# Fitting a nanobody to an ankyrin repeat surface

A protein surface that mixes acidic side chains with exposed hydrophobic ones poses a chemical problem. Covering the hydrophobic groups is favorable, but covering a carboxylate strips away water that is costly to replace. The target here, an ankyrin repeat domain-containing protein from Streptomycetaceae, offers such a surface, and the binder is a nanobody (VHH).

Target sequence: MTMADALKRENPWTPAHQAVELSEHATLTRVLDEGADADEVCCRMNLLMHAIDTEVDVANQSGEPIDSALTAVLLAYGADPHLAVNGETAYDWASELRHDMAIRLMDRFSTRQAKLKARFRSIRRR

Starting nanobody: ELQLVESGGGLVQAGGSLTVSCAASGFGGRIILMGWSRQAPGKERELVAGINRLGGTFYADTVKGRFTISRDNAKNTLYLQMNSLKPEDTAMYYCARLVVAYSGGGTPKIYWGQGTQVTVSG

Backbone model:
Amino acid sequence: MTMADALKRENPWTPAHQAVELSEHATLTRVLDEGADADEVCCRMNLLMHAIDTEVDVANQSGEPIDSALTAVLLAYGADPHLAVNGETAYDWASELRHDMAIRLMDRFSTRQAKLKARFRSIRRR
Amino acid sequence: ELQLVESGGGLVQAGGSLTVSCAASGFGGRIILMGWSRQAPGKERELVAGINRLGGTFYADTVKGRFTISRDNAKNTLYLQMNSLKPEDTAMYYCARLVVAYSGGGTPKIYWGQGTQVTVSG
């Protein structure tokens, strides 16, 4: 058994987290469309934290500006930037990593998302 | 091109300790995983330990509690601390890196070092 084969079996990544780790935007969108939880936690982080960290990692390793596509996709699918994992939020990670566009995107989406969720619950008794 | 060079192998008595190192140079893509495997004479190569870029670690059952993988990103170096060594740990130890293209969507590629020999006597 090769290291790559063993790593696939030992790697804790869910399909959504693996798509984030590998920067596979189309795969992430497809997995979310199939019903994956946009707030899914794996390996002590939710998807939004993982996306922010991945985007910074890609920029640091490539020397290119930080991309925000993974973060934007997750926010569009309803990821909540205020959820805490081990006492930290996606805002905390973005601030520490200096991912300023992620902060701006989370600000833009979080207020609208909260209003939509509250309105949906009050109108529909799911 | 990414090159991996192991060092620190040698002869050690059973019960002893040894640290092997893997220095990387060159470029192969975005690193998502690093690890160690080993191959004893007449045996198949087996995974020993791995560490992802976020610090999550895993170990083969045969080495859990005795071996510790770690990294120093500033030195671009991966380590394997081996304690309580047994004759069964005698093998050529190889480091590896799993990398992907920065653009995403590509098949991960694995790079291997040339290996460093660890021999445990007694």

Every structure and binding outcome below is a computed prediction, and none comes from an experiment. Residues are numbered sequentially along each chain, without an antibody numbering scheme. Each step makes one mutation in the parent, meaning the best nanobody so far.

## CDR3 and CDR1 near the target's Gln61 and Leu22

Q: Step 1 mutates tyrosine 102 to phenylalanine in CDR3. The starting design has no reliable pose, so the tyrosine's contacts are unknown. How does the variant stack up against it on predicted binding?

A: Ahead of it, and the mutation is kept. Phe102 rests against the target's Val58, Gln61 and Ser62. Without its hydroxyl, the ring may be easier to bury there.

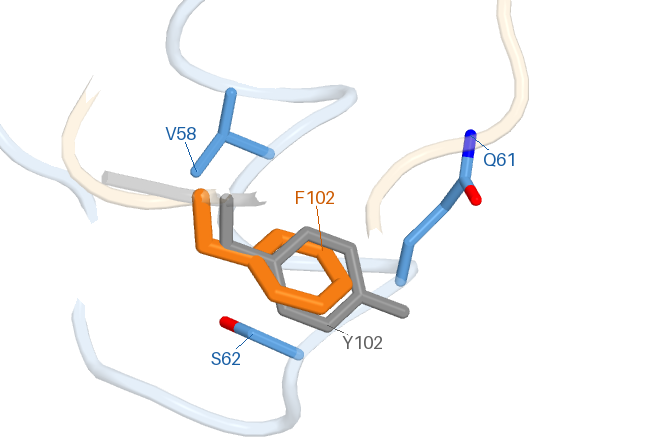
Tyrosine 102 to phenylalanine, with the old side chain in gray, the new one in orange, and the target's Val58, Gln61 and Ser62 in blue. Dashes in these pictures mark polar contacts in a single prediction; the text counts only contacts that most of the models share.

Q: Step 2 mutates isoleucine 31 to lysine in CDR1. The isoleucine's backbone hydrogen-bonds to the target's Gln61. Is this a neutral change for predicted binding?

A: No, it is strongly detrimental, and the parent stays. The variant cannot be placed reliably on the target. Lysine has the same backbone, so that hydrogen bond does not explain the result; perhaps isoleucine helps shape the loop.

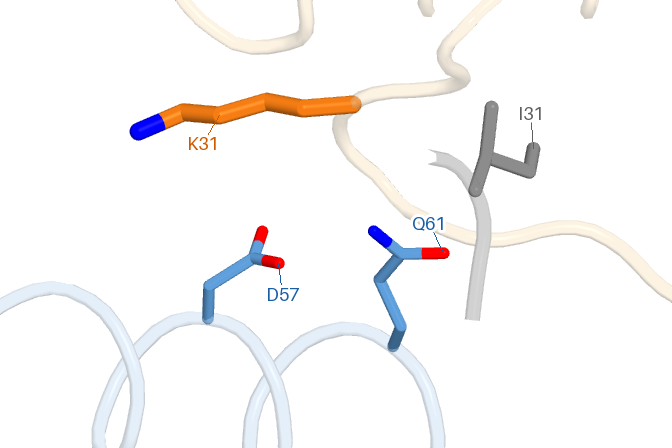
Isoleucine 31 to lysine, overlaid on the parent's pose beside the target's Asp57 and Gln61.

Q: Step 3 mutates isoleucine 32 to leucine in CDR1. The isoleucine only grazes the target's Glu21 and Leu22. Does this cost anything in modelled binding?

A: No, it gains, and the variant becomes the parent. Leu32 packs against the target's Leu7, while the binder's Arg30 loses its packing on target Gln61. Moving the side chain's branch outward probably gives a better hydrophobic fit.

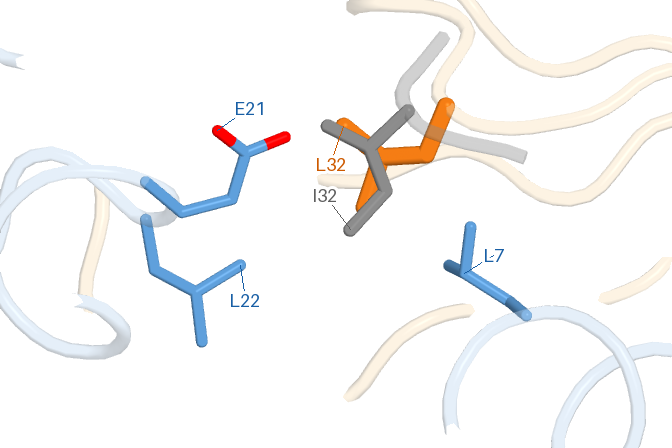
Isoleucine 32 to leucine, with the target's Leu7, Glu21 and Leu22.

## CDR2, the acidic patch and the target's Trp13

Q: Step 4 mutates arginine 53 to tryptophan in CDR2. The arginine forms salt bridges with the target's Glu21, Asp53 and Asp57, lies against that last residue, and hydrogen-bonds to target Thr54. True or false: the mutation strengthens predicted binding.

A: False; predicted binding gets much weaker, and the parent stands. No dependable pose remains. A neutral indole presumably cannot satisfy clustered carboxylates as a positive guanidinium group can.

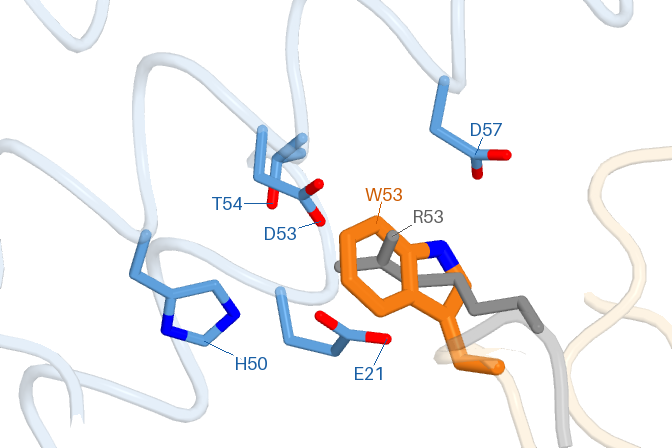
Arginine 53 to tryptophan, overlaid on the parent's pose with the target's Glu21, Asp53, Thr54 and Asp57.

Q: Step 5 mutates arginine 53 to isoleucine, at the same position facing the target's acids. How does this variant compare with the parent on predicted binding?

A: Far behind it, so arginine stays. Again the nanobody has no well-defined placement. Isoleucine is much smaller than tryptophan, which suggests that bulk alone is not the trouble.

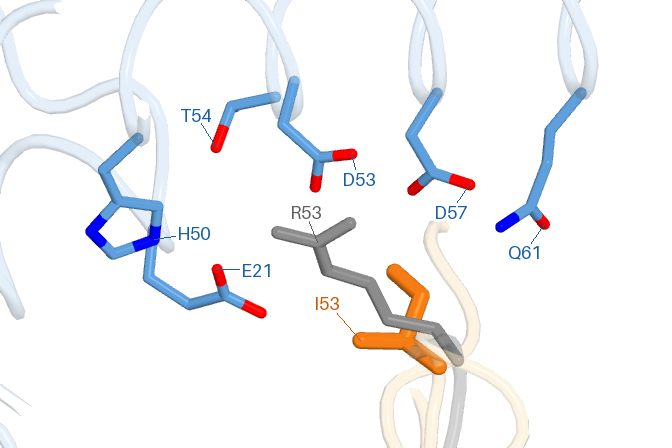
Arginine 53 to isoleucine, superposed on the parent's pose with the target's Glu21, Asp53, Thr54 and Asp57.

Q: Step 6 mutates leucine 54 to phenylalanine in CDR2. The leucine sits against the target's Trp13. Is the change neutral as far as computed binding goes?

A: No, it is beneficial, and it carries forward. Phe54 keeps the contact with target Trp13 and also reaches target Met45. The broader ring likely covers more of this hydrophobic patch.

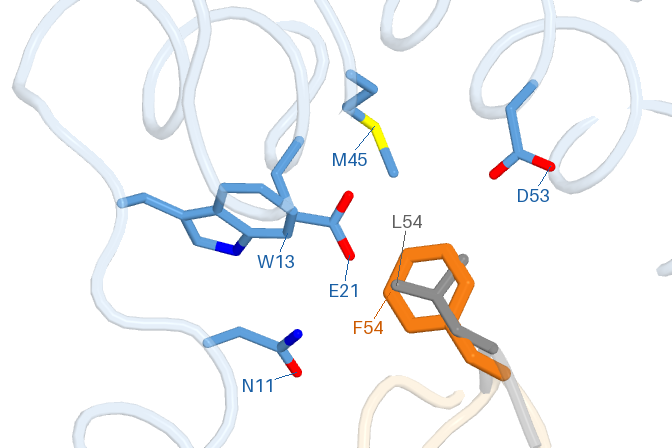
Leucine 54 to phenylalanine, with target residues including Trp13 and Met45.

Q: Step 7 mutates arginine 53 to tyrosine. The arginine still pairs with the target's Glu21, Asp53 and Asp57 and bonds to its Thr54. Does this cost any predicted binding?

A: Yes, a great deal, and the mutation is dropped. The pose becomes uncertain. Tyrosine can donate a hydrogen bond but is uncharged, so charge is probably central here.

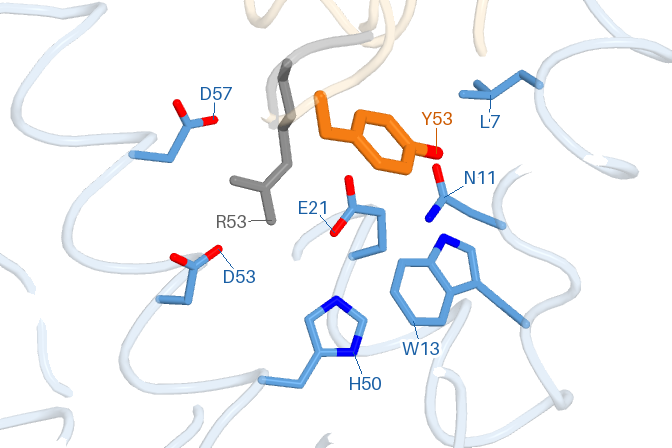
Arginine 53 to tyrosine, overlaid on the parent's pose with the target's Trp13, Glu21, Asp53 and Asp57.

## The target's N-terminal segment

Q: Step 8 mutates leucine 98 to alanine in CDR3. The leucine makes only glancing contact with the target's Leu7. True or false: this strengthens modelled binding.

A: True, it improves, and the variant is the new parent. Ala98 merely brushes the target's Met3 and Leu7, but contacts appear elsewhere. Binder Leu33 packs against target Ala6, binder Phe58 meets target Met1, and binder Gly105 forms a backbone-to-backbone hydrogen bond with target Leu22. The smaller side chain may let the surrounding surfaces settle closer together.

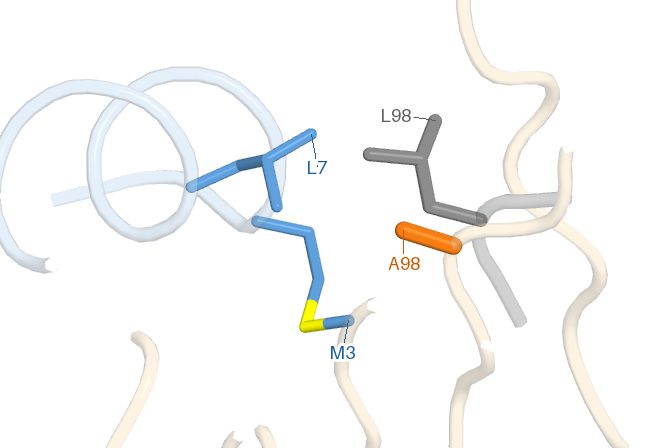
Leucine 98 to alanine, with the target's Met3 and Leu7.

Q: Step 9 mutates glycine 35 to phenylalanine in CDR1. The glycine lightly touches the target's Met3. Where does the variant stand against the parent on predicted binding?

A: Far behind, so glycine remains. Phe35 finds no consistent partner on the target. Binder Asn52 gains contact with target Glu10, but binder Leu33 leaves target Met3, and target Met1 loses its backbone bond to binder Leu47 and its packing with binder Phe58. The ring probably takes up room that the target's N-terminus needs.

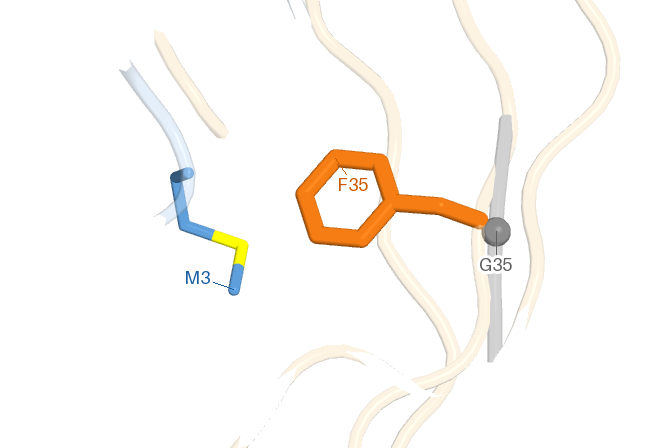
Glycine 35 to phenylalanine, with the target's Met3.

## CDR2 and the base of CDR3

Q: Step 10 mutates phenylalanine 54 to isoleucine. The ring lies against the target's Trp13 and Met45. Is this neutral for predicted binding?

A: No, it is detrimental, and the parent is kept. Ile54 only skims the target's Asp53, and the binder's Arg53 loses its hydrogen bond to target Thr54. The likely cost is giving up hydrophobic packing with nothing in return.

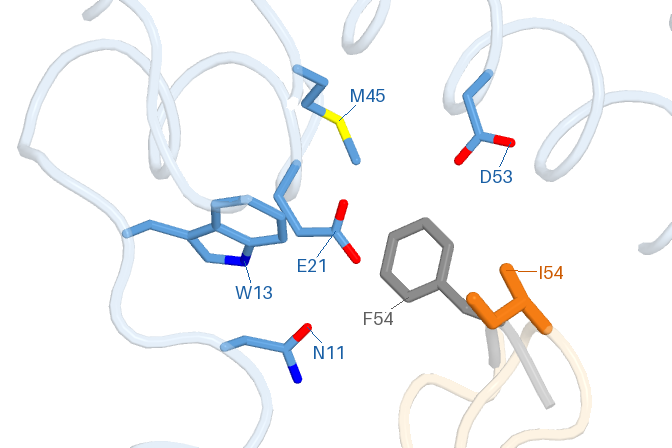
Phenylalanine 54 to isoleucine, with the target's Trp13, Met45 and Asp53.

Q: Step 11 mutates arginine 53 to isoleucine, now in a parent carrying Phe54 and Ala98. The arginine engages the target's Glu21, Asp53, Thr54 and Asp57. Is there a cost in computed binding?

A: Yes, a large one, and arginine stays. This time there is a pose, with Ile53 against the target's Trp13. Binder Phe27 gains packing on target Gln61 and Ser62, binder Arg30 trades its hydrogen bond to target Glu21 for packing, and binder Ile31 loses its bond to target Gln61. The new packing apparently cannot replace the salt bridges.

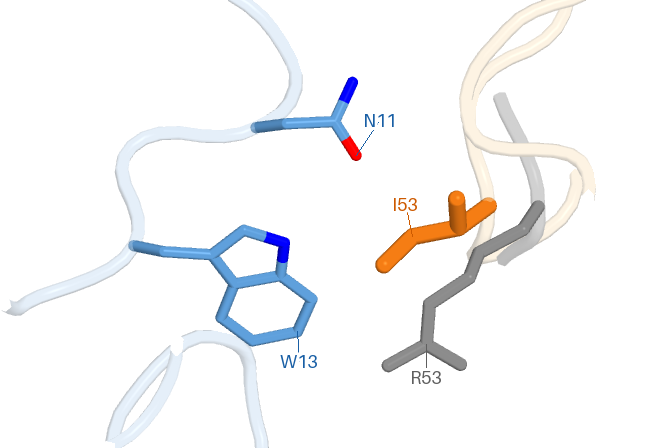
Arginine 53 to isoleucine, with the parent overlaid on the variant's pose beside the target's Asn11 and Trp13.

Q: Step 12 mutates arginine 97 to glutamine in CDR3. The arginine just grazes the target's Met3. True or false: this strengthens predicted binding.

A: False; it is essentially unchanged, and the parent stays. Gln97 makes the same faint contact, suggesting that charge at this position matters little to the interface.

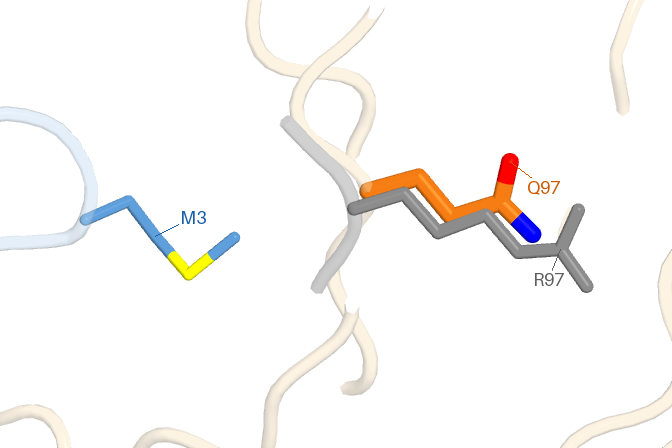
Arginine 97 to glutamine, with the target's Met3.

Q: Step 13 mutates phenylalanine 54 to lysine, replacing the ring that meets the target's Trp13 and Met45. How does the variant stack up on modelled binding?

A: Roughly level with the parent, which is retained. Lys54 forms a salt bridge with the target's Asp53, plausibly making up for the lost packing. The bond from binder Arg53 to target Thr54 disappears here too, so its loss alone is unlikely to explain step 10.

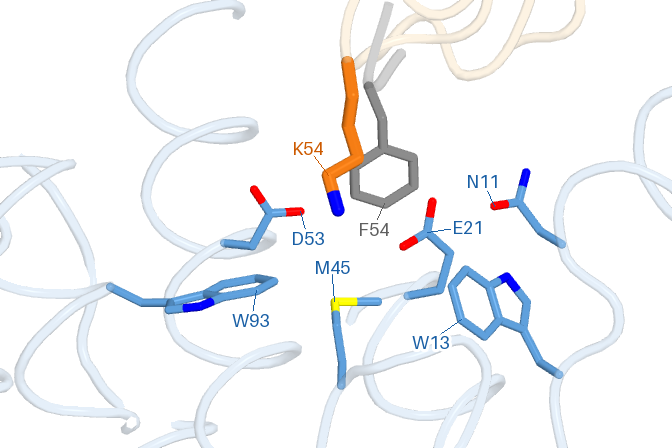
Phenylalanine 54 to lysine, with the target's Trp13, Met45 and Asp53.

## CDR1 along the target's Asp57 helix

Q: Step 14 mutates arginine 30 to tyrosine in CDR1. On the target, the arginine hydrogen-bonds to the backbone of Glu21, forms a salt bridge with Asp57, and lies across Val58 and Gln61. Is the change neutral for predicted binding?

A: Yes, about neutral, and the parent stands. Tyr30 hydrogen-bonds to target Asp57 and packs against it, Val58 and Gln61. Binder Leu32 gains packing on target Glu21, while binder Arg53 loses its packing on target Asp57. A hydrogen bond with good packing seems able to substitute for the charge here.

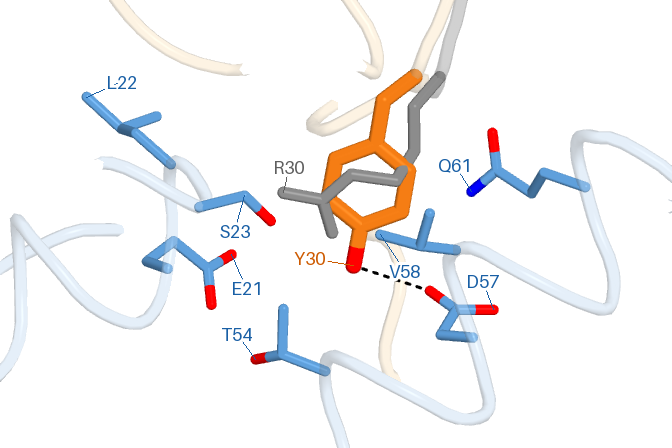
Arginine 30 to tyrosine, with the target's Glu21, Asp57, Val58 and Gln61.

Q: Step 15 mutates arginine 30 to leucine, starting from the same contacts with the target's Glu21, Asp57, Val58 and Gln61. Does this cost anything in predicted binding?

A: Yes, much is lost, and the mutation is discarded. Leu30 packs against target Asp57 and Val58 but makes no polar bonds. Binder Ile31 and Leu32 gain packing on target Gln61 and Glu21, respectively. Unlike arginine or tyrosine, leucine covers the carboxylate without offering a donor, which probably accounts for the penalty.

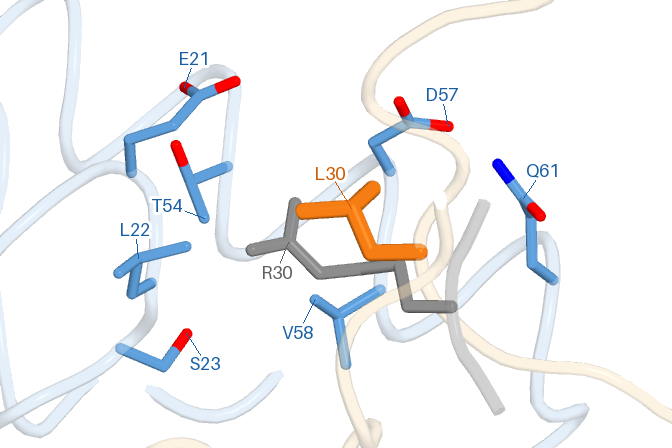
Arginine 30 to leucine, with the target's Glu21, Asp57, Val58 and Gln61.

## Around the target's Met3

Q: Step 16 mutates leucine 33 to tryptophan in CDR1. The leucine nestles against the target's Met3, Ala6 and Leu7. True or false: this strengthens computed binding.

A: False; it gets weaker, and leucine stays. Trp33 keeps target Met3 and Leu7 but loses Ala6. Binder Asn52 gains a hydrogen bond to target Asn11. However, binder Leu47 loses its backbone bond to target Met1, and binder Val100 and Pro108 lose their packing on target Leu22 and Leu7, respectively. The large indole may wedge the surfaces apart.

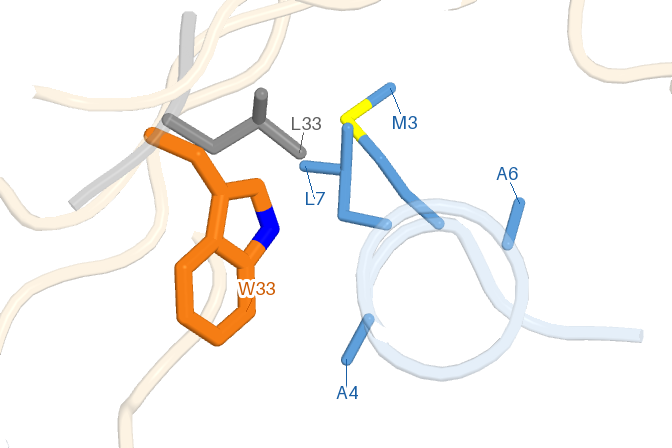
Leucine 33 to tryptophan, with the target's Met3, Ala4, Ala6 and Leu7.

Q: Step 17 mutates arginine 97 to lysine. The arginine has only slight contact with the target's Met3. How does the variant compare with the parent on predicted binding?

A: Roughly level, so the parent is kept. Lys97 brushes target Met3 as arginine and glutamine do, consistent with a peripheral role.

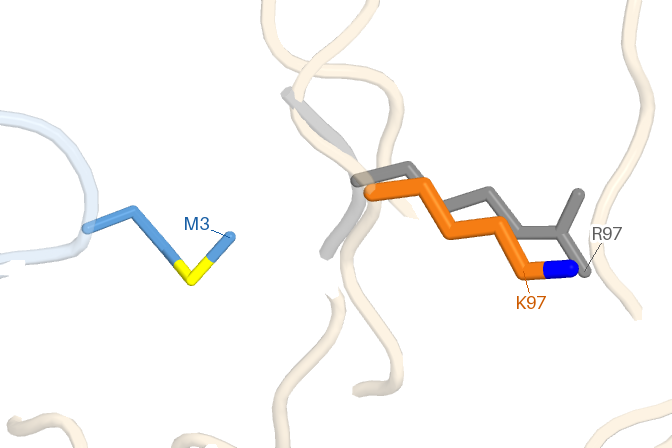
Arginine 97 to lysine, with the target's Met3.

## The whole interface

The best design is the one made in step 8. It carries isoleucine 32 to leucine, leucine 54 to phenylalanine, leucine 98 to alanine and tyrosine 102 to phenylalanine. It is predicted to bind far better than the start, with a confidently modelled interface.

Final nanobody: ELQLVESGGGLVQAGGSLTVSCAASGFGGRILLMGWSRQAPGKERELVAGINRFGGTFYADTVKGRFTISRDNAKNTLYLQMNSLKPEDTAMYYCARAVVAFSGGGTPKIYWGQGTQVTVSG

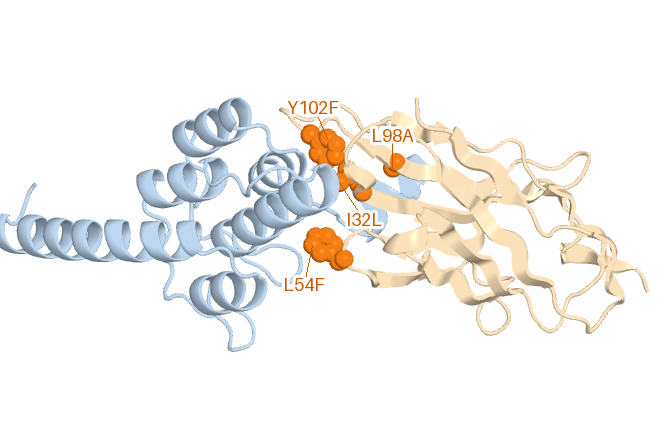
The final complex, with the target in pale blue, the binder in pale orange, and side chains that differ from the start as orange spheres.

At the target's acidic patch, the predictions favor polar partners. Binder position 53 calls for arginine, which pairs with target Glu21, Asp53 and Asp57. Binder position 30 suits a long hydrogen-bond donor, arginine or tyrosine, that reaches target Asp57.

Around that patch they favor fitted hydrophobic side chains on the binder: Phe102 against target Gln61 and Ser62, and Ile31, Leu32 and Leu33 in CDR1. Binder position 54 works with phenylalanine against target Trp13 and Met45, or about equally with lysine paired to target Asp53. Binder position 97 tolerates both substitutions tried.

The target's N-terminal segment appears to need room. Small residues at binder positions 35 and 98 go with a fit in which the binder's Leu33, Leu47, Ala96, Ile110 and Trp112 gather around target Met3, while its Phe58 and Pro108 cover target Met1 and Leu7. On the binder, the predictions argue against large rings at 33 or 35, lysine at 31, isoleucine at 54, a purely hydrophobic side chain at 30, and uncharged replacements for Arg53.